The target is a CBM2 domain-containing protein from Micromonosporaceae, possibly a single domain of it: MGAWSVDTPDVRGTYRVVQSFRDGFIGEILIKNTAGSDRAWTVRLDFPAGVGELRNQWLEGQPQPVFTQVDGEFVWRSTVDVRPGSTVSLRFQFGRVNAAPVPSVCTVNDAPCAFP

The starting binder is an antibody Fv: VH: QVQLVQSGAEVKKPGASVKVSCKASGYTFINYGISWVRQAPGQGIEWMGWIIPYDGKTNYAQKVQGRVTMTTDRSTSTAYMDLRSLRSDDTAVYYCARLAFPYSGGKVKPLNLDVWGQGTTVTVSS VL: DVVMTQSPLSLPVTLGQPASISCRSSQSLLDIYGKNRLNWFQQRPGQSPRRLIYKGSNRISGVPDRFSGSGSGTDFTLKISRVEAEDVGFYYCMQSLQTPITFGGGTKVEIK

The two are predicted to dock like this:
Amino acid sequence: MGAWSVDTPDVRGTYRVVQSFRDGFIGEILIKNTAGSDRAWTVRLDFPAGVGELRNQWLEGQPQPVFTQVDGEFVWRSTVDVRPGSTVSLRFQFGRVNAAPVPSVCTVNDAPCAFP
Amino acid sequence: QVQLVQSGAEVKKPGASVKVSCKASGYTFINYGISWVRQAPGQGIEWMGWIIPYDGKTNYAQKVQGRVTMTTDRSTSTAYMDLRSLRSDDTAVYYCARLAFPYSGGKVKPLNLDVWGQGTTVTVSS
Amino acid sequence: DVVMTQSPLSLPVTLGQPASISCRSSQSLLDIYGKNRLNWFQQRPGQSPRRLIYKGSNRISGVPDRFSGSGSGTDFTLKISRVEAEDVGFYYCMQSLQTPITFGGGTKVEIK
């Protein structure tokens, strides 16, 4: 196993702001399964101080994940695996932003999210 | 309102078993873990282990490994701690507490105990 | 195992005066994301523990602002800026970095 080691994650997340409002924003983590078989996923998201309250969260067009919010930390766990080559969109809406909506922690299956 | 309500006090003899219940309300039960701790009279707090209702996974403190079984019943939103082969140094107030992570293969787990039950006194004496 | 050491064990304090409680861990409580996995609990007489502070310095909603936490890594402090009668009881630090979850030995705060 040369340069193809396990450092390349099978499930990859991409974070972006989908829409900004005067009083909040909608963010997204696109979760892509690049493996040859079905994969479960766990997302961890944390923001620096000054990002407002979470108002809503959902998985676009999919069965909803298990979701935990404690101490400003957000964790989602899939209830349905993502098929090979497929992407799912995890979305969340925050209100009253006093800081840039850039996470301090964003991971999918322990791999850092990409930022476009 | 998030609440954990525990079963009543128990008096046991050495060698017996005790099963303490912890009924959760005010939140989605399978989204959070349940941890058990105990506090002997005049002593500090000792962690016993946790269970994740979503998948039934457990983690037991080494001191009680082999003597403890933690289970849940999703249909009643209730967690149970069964401690066997009781000894006098098992005399304590036993607490359940909500564990702030649902299930994770992550490197960092938020092991916080944010909501606590009222406690269950277990007395082990001859 | 992470050993948590509190001092003092007993803290008699005059009403309206400040109180300070120290907690030291045998290893750094900073996680890989730079978060201090340290919590402070209050246990009033005859009651279950109540969480006051998370991540070393963040106050739980509803906890009076006279409670503050500071420190990082291995050394942490809980301060009560003006002690009130309702603050009597035991205070514990707890690390939430790794299993086994471990607590400090406790500090008894009492009014003298």

Binder residues carry H: or L: for the heavy or light chain, and target residues have no prefix. Numbering is sequential along each chain. All structures and binding effects here are computed, and none is measured.

The site lies mostly on strands. The heavy chain meets V66, F67, T68, V70, V75 and R77, and reaches the loop residues D71 and D110. The light chain faces R44, V105, T107 and the acidic D46, D71 and E73. Each variant is built on the working design, the best so far, and compared with it.

In simulations of the complex, the L:S96→T variant is predicted to bind more favorably than the starting design. This CDR-L3 position makes no lasting target contact with either side chain, but L:D31 gains a salt bridge to R44. The added methyl group may act indirectly by adjusting the neighboring loops. This becomes the working design.

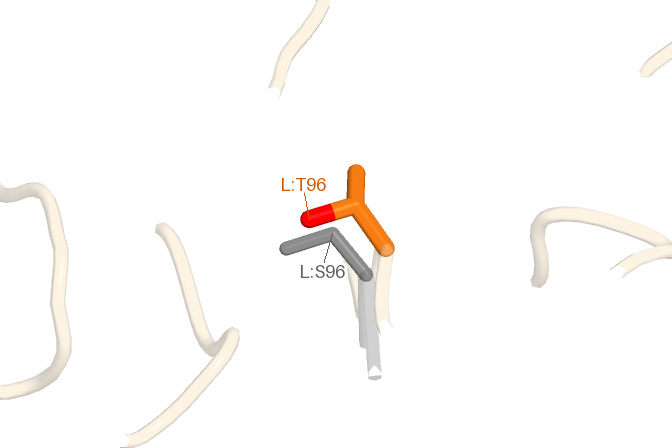
L:S96→T, with no target residue close enough to draw; close-ups show old side chains in gray, new ones in orange and target residues in blue. Only one of the repeated predictions is pictured each time, with dashes for its possible hydrogen bonds; the text goes by what most predictions agree on, which may be fewer bonds.

H:Y103→F + H:N112→L + L:R37→K pushes predicted binding sharply downward. The phenylalanine keeps R77 and adds V66, while the lysine, like the arginine, pairs with E73 near the positive R44. The leucine trades a hydrogen bond to D71 for contact with V70. Losing that bond is a plausible cost, though the replacements cannot be separated.

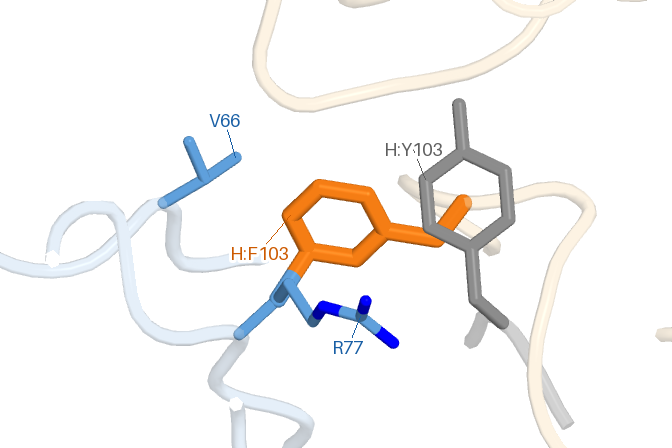
H:Y103→F with target V66 and R77.

According to the structural model, H:N112→G + L:T96→S greatly decreases predicted binding. Glycine has no side chain to offer D71 and may loosen CDR-H3. The serine undoes the earlier gain, so the loss is probably shared, but suspicion again falls on removing H:N112.

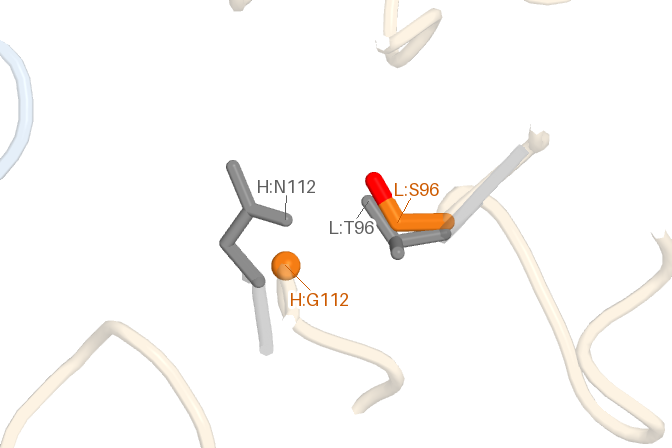
H:N112→G + L:T96→S, with the old binder laid onto the new pose and no target residue close enough to draw.

The predicted verdict on L:Y33→F + L:Y54→D + L:K55→D is much worse binding, with no reliable placement on the target. Previously, L:Y33 lay against R44, V105 and T107, L:Y54 against D71, and L:K55 formed salt bridges with D46 and E73. The phenylalanine keeps the ring, but the aspartates bring negative charge to an acidic patch, making repulsion a likely cause.

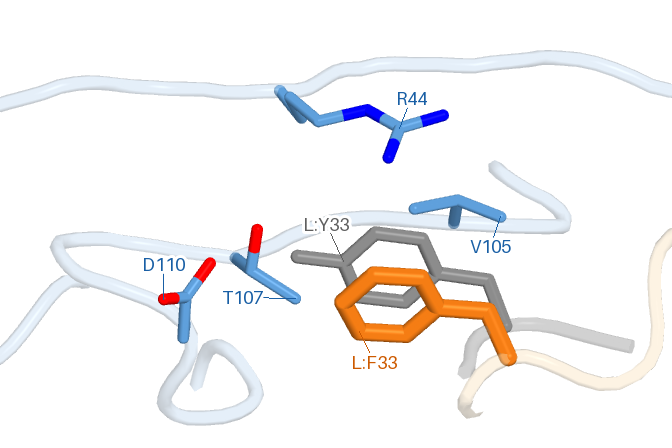
L:Y33→F laid onto the earlier pose, with target R44, V105, T107 and D110.

In simulations, H:Y54→N + H:A100→R + L:Y54→E is predicted to bind far less favorably, and its position is uncertain. It removes the rings touching V66 and D71, again placing an acid by the latter, and puts a long, charged side chain where alanine met V70. Any of these could be responsible.

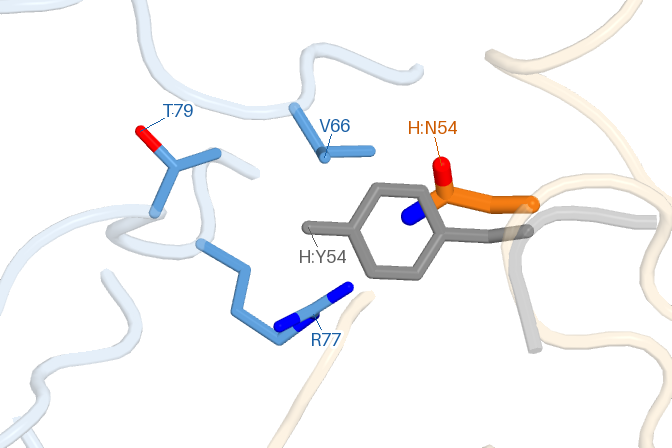
H:Y54→N laid onto the earlier pose, with target V66, R77 and T79.

L:Y33→N + L:R37→H drives modelled binding steeply downward, leaving no trustworthy complex. Asparagine cannot cover R44, V105 and T107 as broadly as tyrosine does. Histidine, shorter than arginine and mostly neutral, is unlikely to preserve the salt bridge to E73.

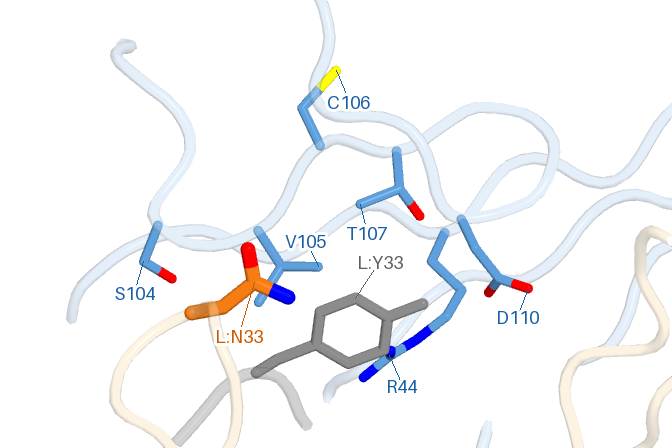
L:Y33→N with target R44, S104, V105, C106, T107 and D110.

According to the model, H:R98→I + H:A100→I + L:R37→Q greatly decreases expected binding, and the Fv finds no convincing orientation. H:R98 only grazed Q69, though it may support the base of CDR-H3. Isoleucine at H:100 may crowd V70, and glutamine removes the charge that paired with E73.

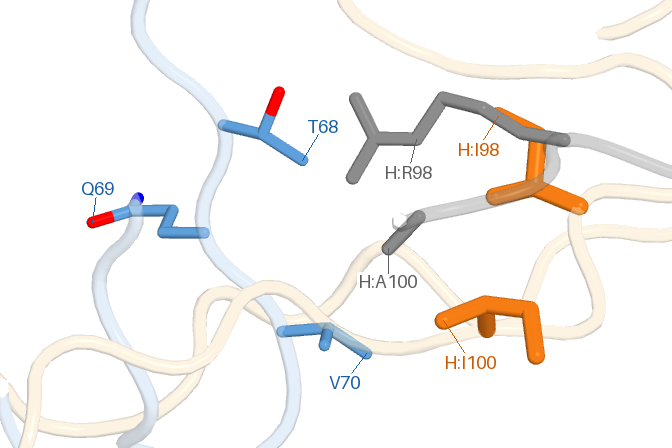
H:A100→I and H:R98→I laid onto the earlier pose, with target T68, Q69 and V70.

For H:P102→A + L:K35→Y, the computed verdict is greatly improved binding. The proline had no persistent contact in the working design, whereas alanine nestles against R44 and V75, perhaps because the backbone is freer. The tyrosine gives up lysine's salt bridge to D46 and hydrogen bond to S104, instead hydrogen-bonding to D46 and resting against E73 and V105. Elsewhere, contacts form with T79, T107 and D110, while the L:D31 salt bridge disappears. Both replacements are carried forward, and they share the credit.

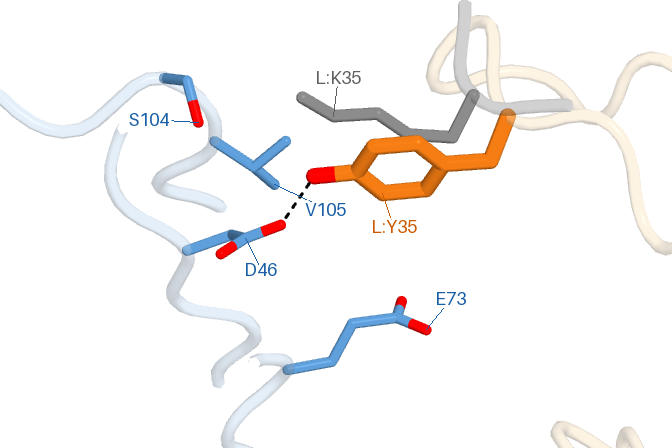
L:K35→Y with target D46, E73, S104 and V105.

The simulated H:N31→L + H:A102→Y + H:D114→E variant is expected to bind far less favorably. Leucine loses the hydrogen bonds that H:N31 made to the F67 backbone and, through its own backbone, to T68. The tyrosine reaches T42 and D110 but leaves V75, and the longer glutamate brings its charge near D71. H:Y54 also loses V66 and T79. The new contacts apparently cannot offset these costs.

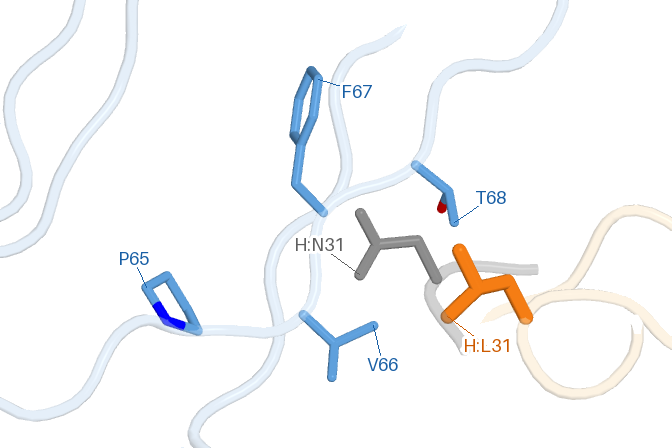
H:N31→L with target P65, V66, F67 and T68.

H:Y32→L pushes predicted binding downward. Leucine still touches T68 but cannot make tyrosine's hydrogen bond to the Q69 backbone. Neighboring H:N31 loses its side-on contact with F67 and its bond to T68, and H:Y54 leaves T79. This lone replacement suggests that the tyrosine helps seat CDR-H1 along the strand.

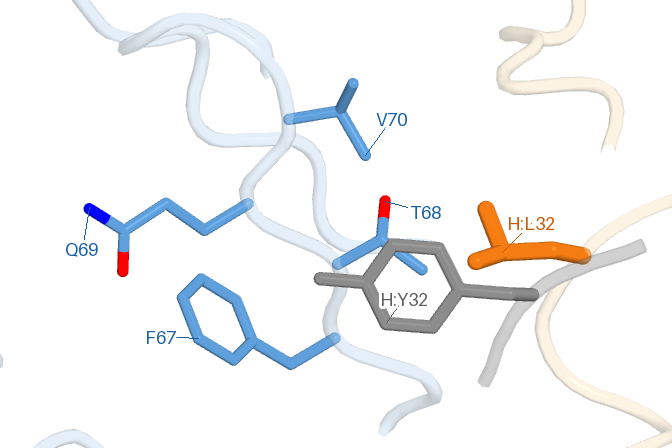
H:Y32→L with target F67, T68, Q69 and V70.

According to the model, H:K109→R leaves predicted binding essentially unaffected. The positive charge is preserved and neither side chain holds on to the target, although H:N31 slips away from V66. The working design keeps its lysine.

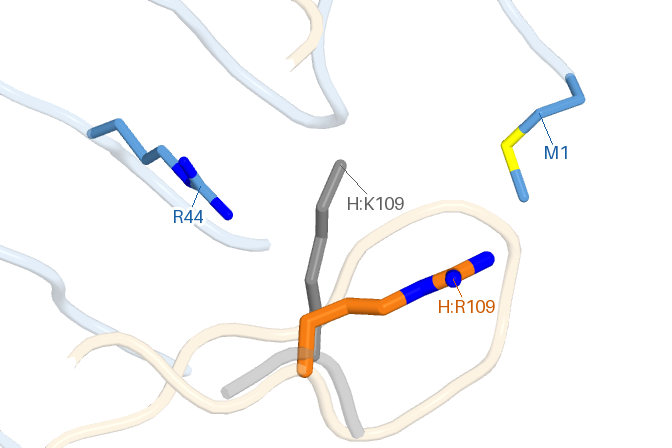
H:K109→R with target M1 and R44.

The predicted verdict on H:Y103→W + H:S104→E + H:D114→Y is much worse binding. Tryptophan keeps R77 and adds contacts with A40, T42 and S78, and H:K109 pairs with D110. However, glutamate replaces serine's hydrogen bond to D110 with a like charge, H:114 leaves V70, and H:N31 loses its bonds to F67 and T68. Gains in one region may come at the expense of anchors in another.

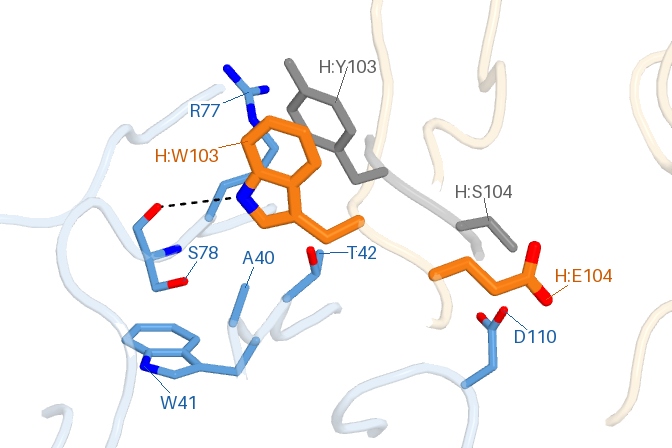
H:Y103→W and H:S104→E with target A40, W41, T42, R77, S78 and D110.

In simulations, H:P53→V + H:F101→V + H:S104→H is predicted to bind more favorably. H:53 stays off the target, and H:101 only brushes T68 and V75 before and after. Histidine keeps the hydrogen bond to D110 and also leans against it. H:D55 gains a salt bridge to R77 and H:Y103 spreads onto T42 and V75, while some contacts with V66, T107 and D110 lapse. The valines may let their loops settle differently. All three replacements join the working design.

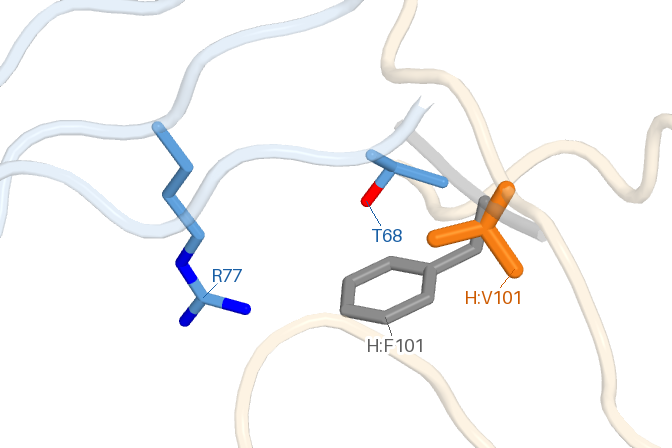
H:F101→V with target T68 and R77.

H:H104→S + L:Y35→N moves predicted binding almost nowhere. Serine keeps the hydrogen bond to D110, but asparagine only skims D46 and E73, and H:A102 loses R44 and V75. The contacts do not explain why so little changes. The result hints that neither ring is essential, though both stay in the working design.

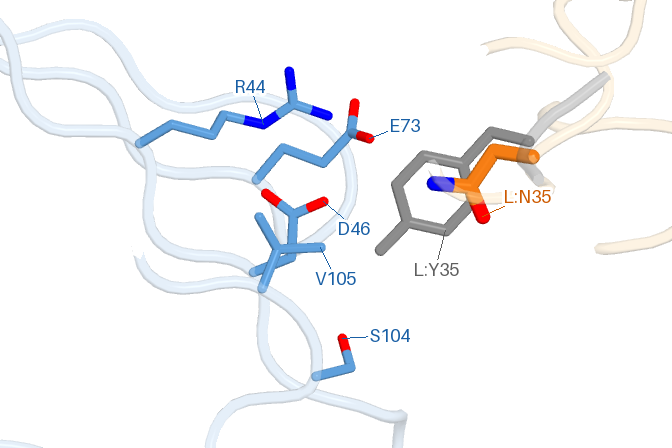
L:Y35→N with target R44, D46, E73, S104 and V105.

According to the model, H:V53→P + H:A102→P + H:N112→D greatly decreases computed binding, with no dependable docking. The prolines return from earlier designs, one displacing the alanine beside R44 and V75. Aspartate matches asparagine's shape but sets a negative charge by D71, probably exchanging a hydrogen bond for repulsion.

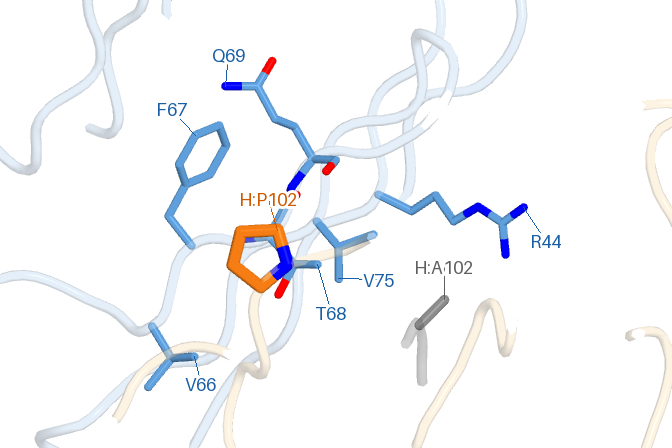
H:A102→P laid onto the earlier pose, with target R44, V66, F67, T68, Q69 and V75.

For L:Y54→D, the computed verdict is much worse binding, and the complex no longer takes a clear form. This replacement alone is enough, which could account for both earlier variants with an acid here. Although this is a framework residue, its ring rests against D71. Lost surface and charge repulsion probably both matter.

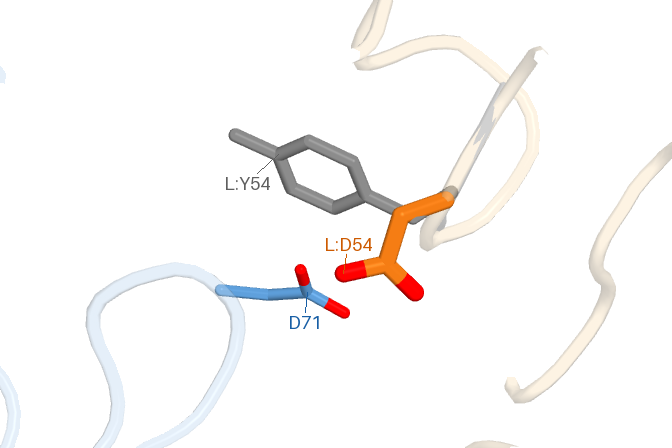
L:Y54→D laid onto the earlier pose, with target D71.

The simulated H:D55→Y + H:A100→L variant is predicted to bind far less favorably and cannot be placed with confidence. Tyrosine removes the charge that paired with R77, and leucine adds bulk beside V70. Every enlargement of H:A100 has accompanied a large predicted loss, suggesting tight space, though none was tried alone.

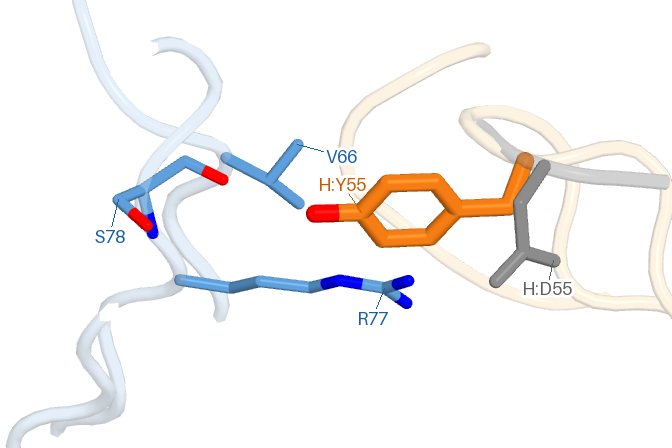
H:D55→Y laid onto the earlier pose, with target V66, R77 and S78.

The best design carries H:P53→V + H:F101→V + H:P102→A + H:S104→H + L:K35→Y + L:S96→T. It has a confidently modelled interface and is predicted to bind far better than the start: VH: QVQLVQSGAEVKKPGASVKVSCKASGYTFINYGISWVRQAPGQGIEWMGWIIVYDGKTNYAQKVQGRVTMTTDRSTSTAYMDLRSLRSDDTAVYYCARLAVAYHGGKVKPLNLDVWGQGTTVTVSS VL: DVVMTQSPLSLPVTLGQPASISCRSSQSLLDIYGYNRLNWFQQRPGQSPRRLIYKGSNRISGVPDRFSGSGSGTDFTLKISRVEAEDVGFYYCMQTLQTPITFGGGTKVEIK

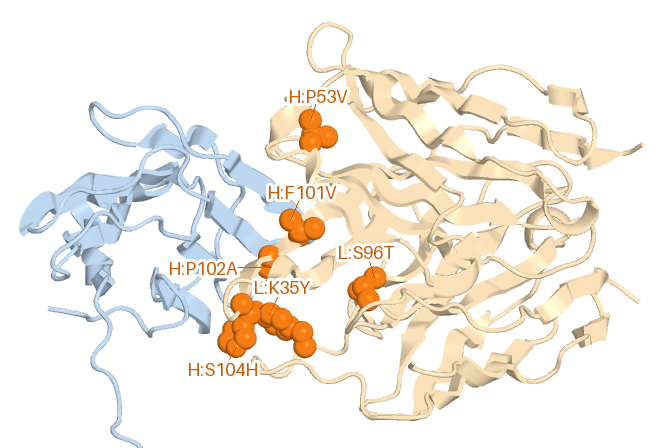
The final complex, with the target in pale blue, the binder in pale orange and side chains that differ from the start as orange spheres.

Along the target's V66 to Q69 strand, the predictions favor the hydrogen bonding of H:N31 and H:Y32. They favor small side chains at H:100 against V70 and at H:102 by R44 and V75. Tyrosines at H:54 and H:103 flank R77, with H:D55 supplying the opposite charge, and L:Y33 covers R44, V105 and T107.

For the acidic residues, the predictions favor neutral hydrogen-bond donors and positive partners: H:N112 and L:R51 for D71, L:R37 and L:K55 for E73, and histidine or serine at H:104 for D110. L:35, beside D46, does well with tyrosine and appears to tolerate asparagine.

The predictions argue against new acids near D71, E73 or D110, bulk at H:100, and trading hydrogen bonds for hydrophobic contact. The firmest warnings are against L:Y54→D and H:Y32→L, each tested alone, while the rest are inferred from combined replacements.